# Fitting a nanobody to the helices and strand edge of a NIPSNAP protein

The site on this bacterial NIPSNAP domain-containing protein posed two chemical problems at once. Its helices displayed greasy side chains that a partner could cover, while the strand beside them offered backbone hydrogen bonds amid charged and polar groups. One nanobody had to meet both surfaces.

The target sequence: MIFEMRIYTIKIGQLNNYINHFETIGMPIISKYATLVGYWHTEIGELNQVIHIWSYHDLNERSQKRIELYKDSEWLTEFIPEAMNMLEKQESKILSAANFSPIK

The starting nanobody: DVQLVESGGGLVQPGGSLRLSCAASGFTYSIEIMGWFRQAPGKEREFIGAIYSEFGVEFYAVSVKGRFTISRDNSKNTLYLQMNSLRPEDTAVYYCAALVPNPGGGVSRLYWGQGTLVTVSS

Predicted starting complex, target first:
Amino acid sequence: MIFEMRIYTIKIGQLNNYINHFETIGMPIISKYATLVGYWHTEIGELNQVIHIWSYHDLNERSQKRIELYKDSEWLTEFIPEAMNMLEKQESKILSAANFSPIK
Amino acid sequence: DVQLVESGGGLVQPGGSLRLSCAASGFTYSIEIMGWFRQAPGKEREFIGAIYSEFGVEFYAVSVKGRFTISRDNSKNTLYLQMNSLRPEDTAVYYCAALVPNPGGGVSRLYWGQGTLVTVSS
Repeated sequence: MIFEMRIYTIKIGQLNNYINHFETIGMPIISKYATLVGYWHTEIGELNQVIHIWSYHDLNERSQKRIELYKDSEWLTEFIPEAMNMLEKQESKILSAANFSPIK
Repeated sequence: DVQLVESGGGLVQPGGSLRLSCAASGFTYSIEIMGWFRQAPGKEREFIGAIYSEFGVEFYAVSVKGRFTISRDNSKNTLYLQMNSLRPEDTAVYYCAALVPNPGGGVSRLYWGQGTLVTVSS
């Protein structure tokens, strides 16, 4: 099992709008293609960020599911436009669990 | 530094056509998404259409579907917007946007151009 951590920096004043857009539009769509581990926003530190982690069986599955996601017409026409309008920066890391991790 | 420079804006009569260009420079890795937005006076910025680079998937706002076409010339790192059957409602500043990886990878930023004005007057 592999994990992808995504860290998005959202425009000042748009964080709650972004989270609401993801909850109402994005999550019902992306859940067909990926398994959510957790979704957070920063309280202290570098503000205006959402941090979310997804799991896949391996990198091949991730590649296949991302292809399917970016062929989903609702993702492209209902989610992405407003998400782009609020996004400043994104970071992604592919992770392997340590043997002692409760999620592995 | 990453720069996006729009060009091709101008005055056009209703029913006319115009082609906008967005030249992208200052990057070292593939652009994830590149697209067009517009903003009319007193209105919020509106999505027009975009290309997702990995598979060349194009998608458009309903308001312009069938009239506007996005294309990309990868050899010149240029995105185009062909606008046909223009209407007075299409009058706006048109902006190019791109999600561009930083050097070293792993981090991407959304960049915006300065805009090019399109005026459709009867």

Every structure and binding verdict here came from prediction, and none was measured. Residues are numbered sequentially along each chain, without an antibody scheme.

At the start, the nanobody's CDR2 loop lay against the target's helical residues I67, Y70, L76 and I80. CDR1 and the framework covered target P81, M84 and N85, and CDR3 paired with the target strand from E88 to S92. Each variant mutated the incumbent, the best nanobody so far.

## S108E+R109E

In CDR3, S108 rested on target Q90 and shared a backbone hydrogen bond with it, while R109 lay against target K89 despite their like charges. Relative to the incumbent, the two glutamates made the predicted interaction far weaker. No reliable pose emerged, and the starting design stayed. An acid beside K89 might look attractive, but the target's nearby E88 and E91 may have repelled it.

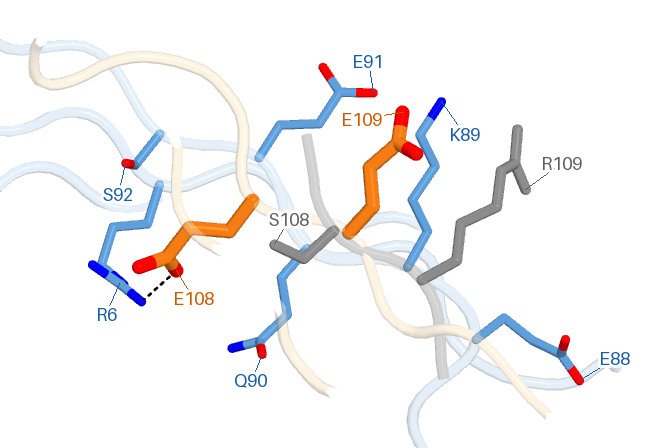
S108E+R109E beside target residues E88 to S92, with old side chains in gray, new ones in orange and the target's residues in blue. Throughout, dashed lines are the polar contacts of just the one model drawn; a bond that most other predictions lack is treated as absent in the text.

## V107L+L110I

Also in CDR3, V107 touched target K89 and E91, and L110 leaned on target M84 while bonding to the backbone of E88. Predicted binding was severely impaired, and the complex could not be placed with confidence. Both mutations preserved hydrophobicity, so shape probably mattered at one position or both.

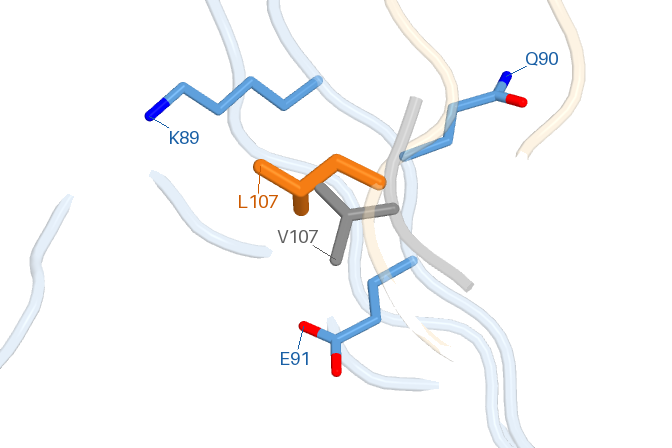
V107L with target K89, Q90 and E91.

## F55W+S108Q

F55 in CDR2 sat against target I67, and S108 was paired with target Q90. This variant was expected to bind about as well as the incumbent and was not kept. The tryptophan reached target Y70 as well as I67, and the glutamine added a hydrogen bond to Q90 while preserving the backbone pairing. Extra contacts evidently did not guarantee a gain.

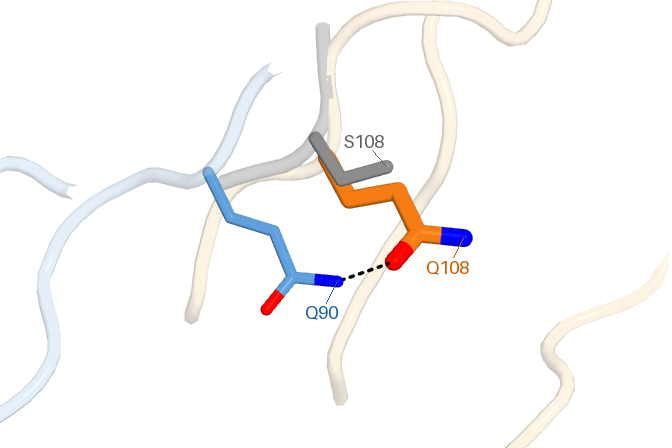
S108Q with target Q90.

## E32R+S108D

E32 in CDR1 only grazed target Y70 and Q90, the backbone partner of the nanobody's S108. Together, the mutations greatly weakened the modelled interaction and left no trustworthy pose. An acid at 108 was again a suspect, although the charge reversal at 32 could equally have been responsible.

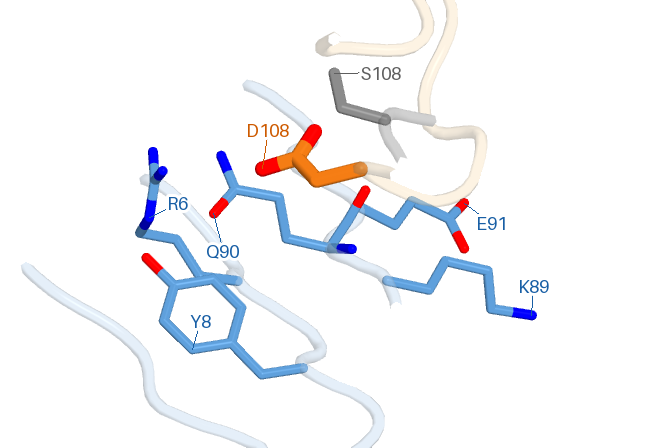
S108D, overlaid on the incumbent's pose, with target K89, Q90 and E91.

## S53V+V57I

In CDR2, S53 had no lasting contact with the target, and V57 just brushed target L76. In predicted binding, this variant was improved, and it became the incumbent. V53 still made no steady contact, but I57 now rested on target K71. The longer side chain may have reached the lysine's hydrocarbon stem, though an effect of V53 on loop shape could not be excluded.

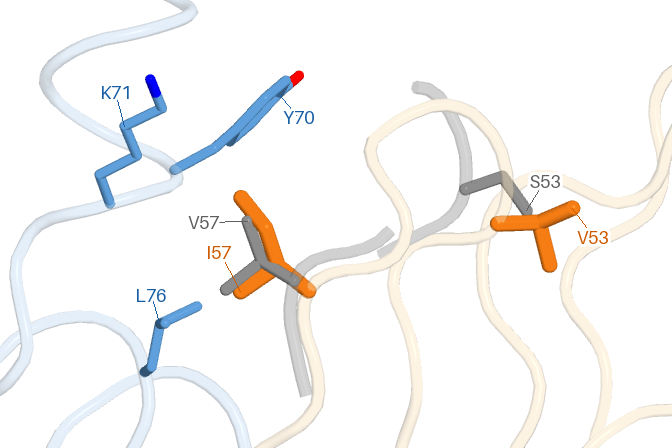
S53V+V57I with target Y70, K71 and L76.

## Y52H+S108T

Y52 in CDR2 lay against target Y70 and L76, and S108 held its backbone bond to target Q90. The variant was predicted to bind far less avidly than the incumbent. H52 kept Y70 but lost L76, whereas T108 retained the bond and pressed against Q90. Poorer hydrophobic coverage by histidine was a plausible cause, but neither mutation was tested alone.

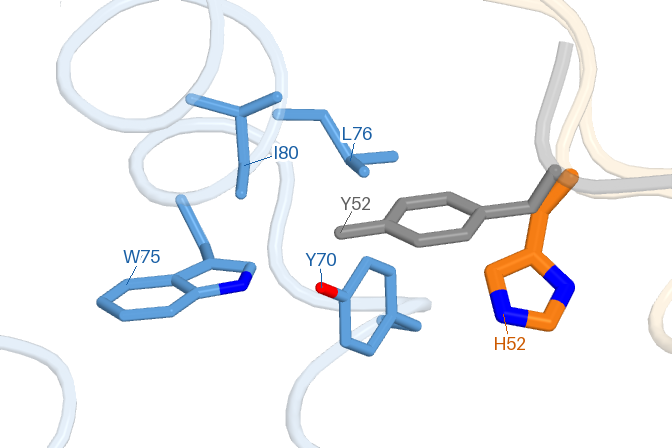
Y52H with target Y70, W75, L76 and I80.

## F55Y+F59L

These CDR2 phenylalanines covered the target's helical face, F55 on I67 and Y70, and F59 on L76 and I80. Replacing them made the computed interaction much weaker, with no dependable pose. Leucine may have filled the space at 59 poorly, or the new hydroxyl at 55 may have been unwelcome.

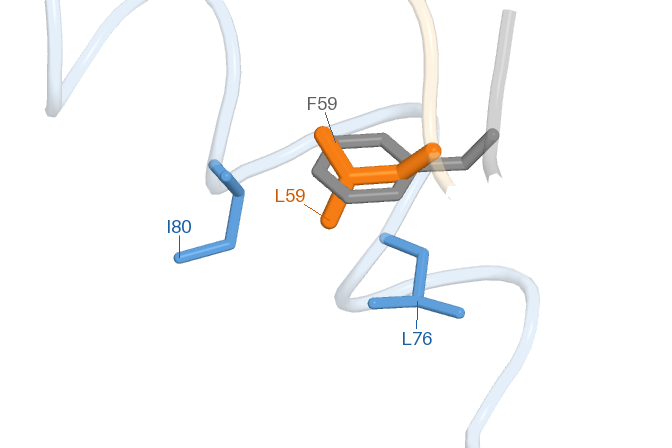
F59L with target L76 and I80.

## R109Y

The nanobody's R109 lay along target K89, positive charge beside positive charge. With tyrosine there, predicted binding was badly impaired. Y109 still touched K89, but over in CDR2, Y52 lost target L76 and F55 lost target Y70. The nanobody may have shifted as a whole, at a cost exceeding any relief from repulsion.

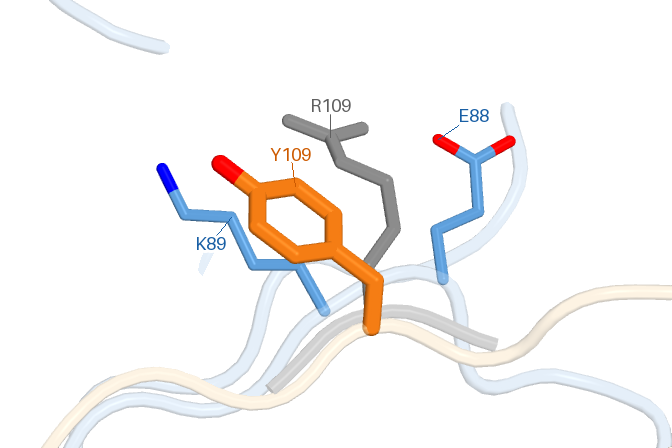
R109Y with target E88 and K89.

## F59Y+L110F

F59 covered target L76 and I80, while L110 nestled among target M84, L87 and E88, sharing a backbone bond with the last. This variant was expected to bind much less avidly than the incumbent. Its pose was uncertain. Both side chains had grown, so crowding at either patch was possible.

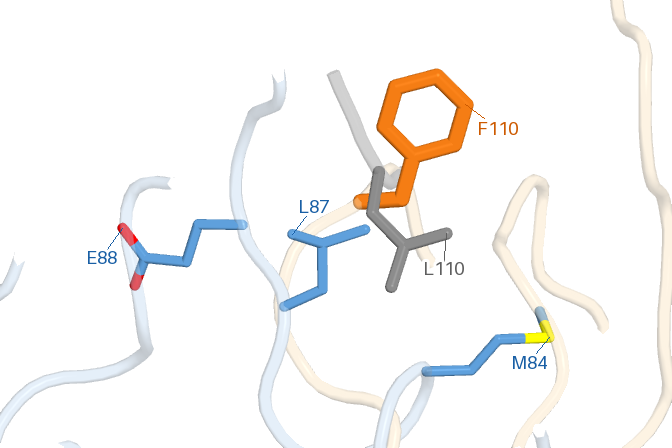
L110F, overlaid on the incumbent's pose, with target M84, L87 and E88.

## F55I+F59M

Here aliphatic chains replaced the rings that met target I67 and Y70 (from F55) and L76 and I80 (from F59). The predicted interaction became far weaker, and no convincing arrangement was found. A flat aromatic surface may have been missed, though the two losses could not be separated.

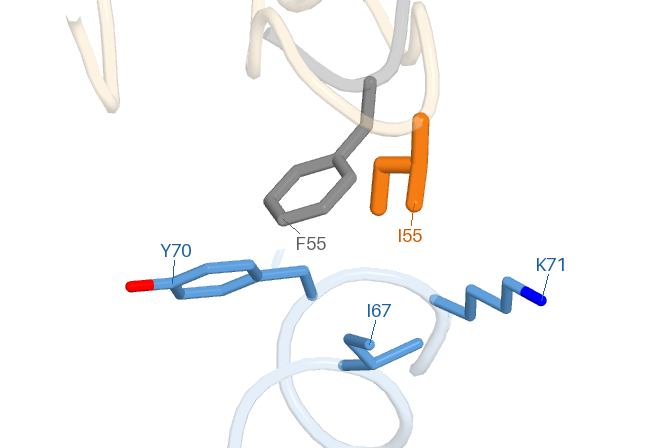
F55I with target I67, Y70 and K71.

## L99I

L99 in CDR3 rested against target Q90. Modelled binding was sharply impaired by this mutation alone, and there was no reliable pose to explain why. Isoleucine branches closer to the backbone than leucine does, which may have disturbed the base of the loop.

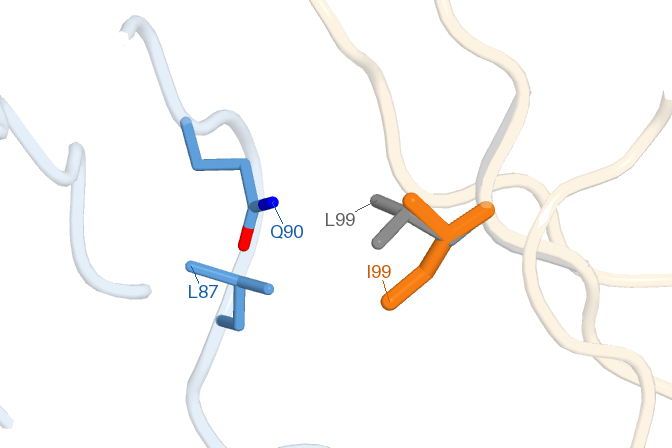
L99I, overlaid on the incumbent's pose, with target L87 and Q90.

## S108R

S108 held target Q90 through the main chain. The arginine variant was predicted to bind about as well as the incumbent, which stayed in place. The backbone bond survived, and the new charge came close to the target's R6. This position apparently had room for a long side chain.

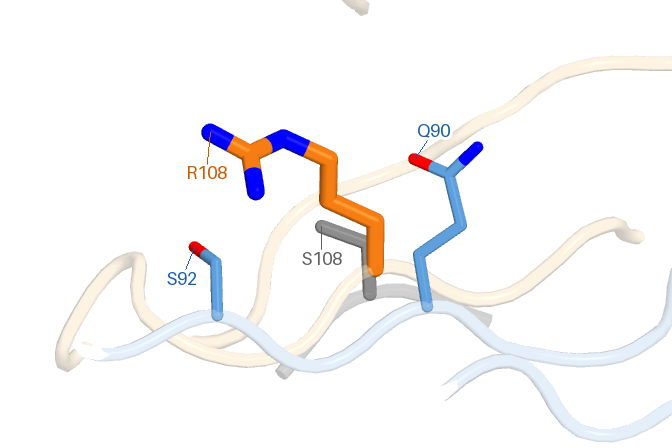
S108R with target Q90 and S92.

## F59Y+V107L

F59 sat on target L76 and I80, and V107 on target K89 and E91. These mutations made the computed interaction much weaker and left the pose unresolved. Each had already appeared in another unfavorable pair, which cast suspicion on both without isolating either.

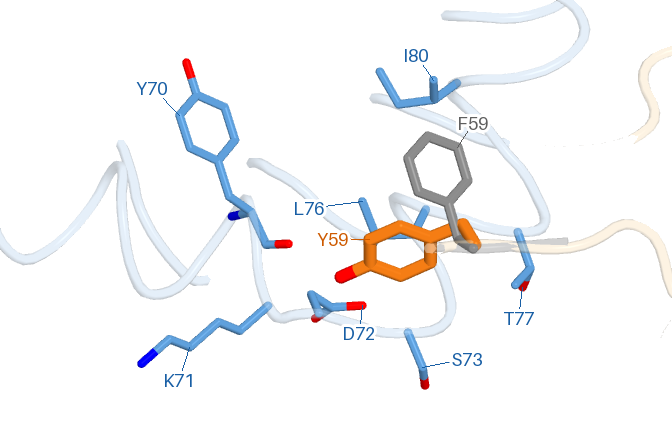
F59Y, overlaid on the incumbent's pose, with target residues including L76, T77 and I80.

## G106S

G106 in CDR3 formed a backbone hydrogen bond with target S92. Predicted binding was improved, and serine joined V53 and I57 in the new incumbent. S106 made the same bond, so the contacts did not explain the gain. Being less flexible than glycine, serine may have helped hold the loop in its pairing shape.

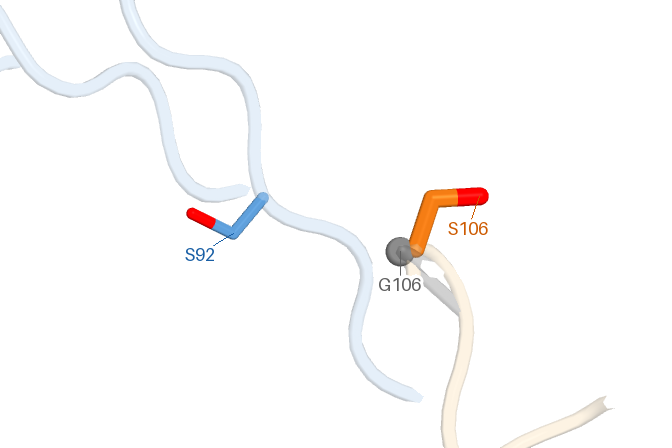
G106S with target S92.

## F55R

The ring of F55 lay across target I67 and Y70. With arginine there, the variant was expected to bind about as avidly as the incumbent, and it was not carried forward. R55 kept both contacts, presumably through its long stem, although the nanobody's I57 lost target K71. An aromatic ring thus seemed dispensable at 55.

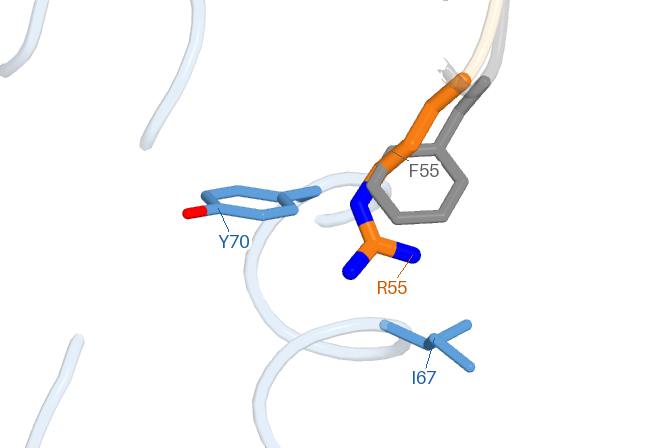
F55R with target I67 and Y70.

## E32L+V107K

E32 scarcely reached target Q90, while V107 lay against target K89 and E91. This pair weakened the modelled interaction greatly, and no credible pose remained. The new lysine may have been repelled by K89 or suited the strand less well than valine, but losing the acid at 32 could also have mattered.

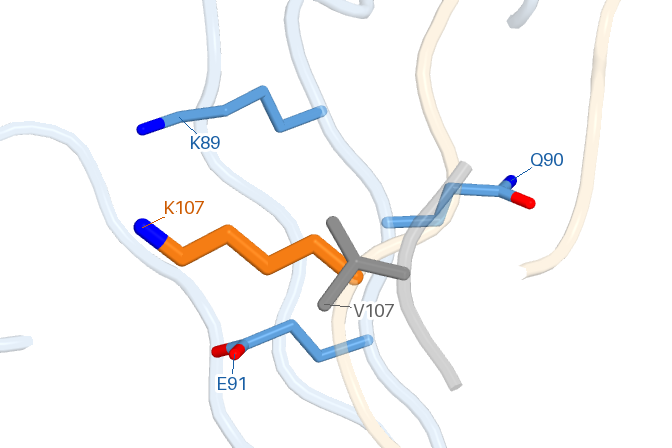
V107K with target K89, Q90 and E91.

## Y52L+L110M

Y52 touched target Y70 and L76, and in this incumbent L110 met target M84 and bonded to the backbone of E88. Predicted binding was improved, and both mutations were kept. L52 preserved the tyrosine's contacts, while M110 retained the bond and lay against M84, L87 and E88. Flexible methionine may have fitted that patch better, and leucine apparently supplied enough nonpolar surface at 52, but the credit belonged to the pair.

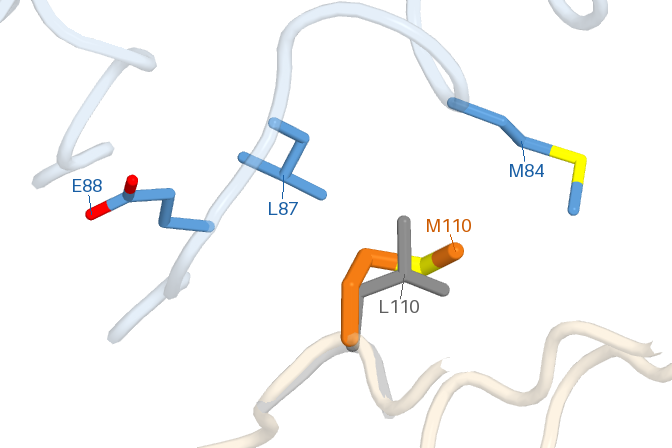
L110M with target M84, L87 and E88.

## Y52L+S53V+V57I+G106S+L110M

The best design overall carried these five mutations. It was predicted to bind far better than the starting nanobody, with a confidently modelled interface.

Its sequence: DVQLVESGGGLVQPGGSLRLSCAASGFTYSIEIMGWFRQAPGKEREFIGAILVEFGIEFYAVSVKGRFTISRDNSKNTLYLQMNSLRPEDTAVYYCAALVPNPGGSVSRMYWGQGTLVTVSS

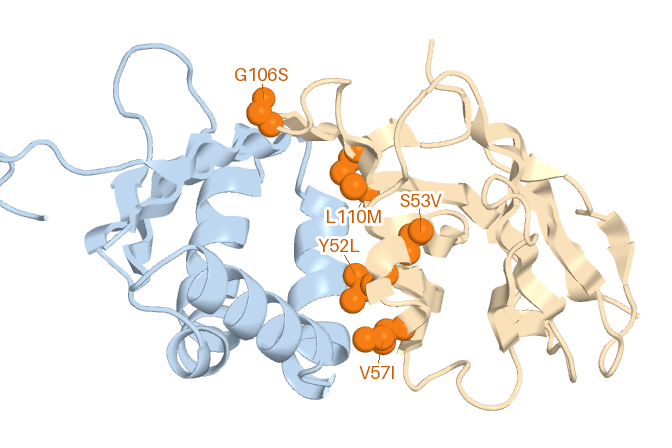
The whole final complex, with the target in pale blue, the nanobody in pale orange and its mutated side chains as orange spheres.

## What this target wanted from a binder

On the helices, the predictions favored nonpolar cover: nanobody L52 on target Y70 and L76, I57 on K71, and F59 on L76 and I80. Every variant that replaced F59 fared much worse, though always alongside a second mutation. Position 55 was more permissive, accepting arginine or, in a pair, tryptophan. The nanobody's I33, F37, R45 and F47 covered target P81, M84 and N85 but were never varied.

Along the strand, the predictions favored backbone pairing from nanobody positions 106, 108 and 110 to target S92, Q90 and E88. The preferred side chains were serine at 106, compact valine at 107, arginine at 109 and flexible, nonpolar methionine at 110, while 108 tolerated long polar chains.

The clearest mutations to avoid were L99I and R109Y, each damaging on its own. Paired mutations also argued, less firmly, against acids at 108 and 109, longer chains at 107, isoleucine or phenylalanine at 110, Y52H+S108T, and replacing E32. Overall, the predictions favored an intact strand pairing beside closely fitted hydrophobic side chains.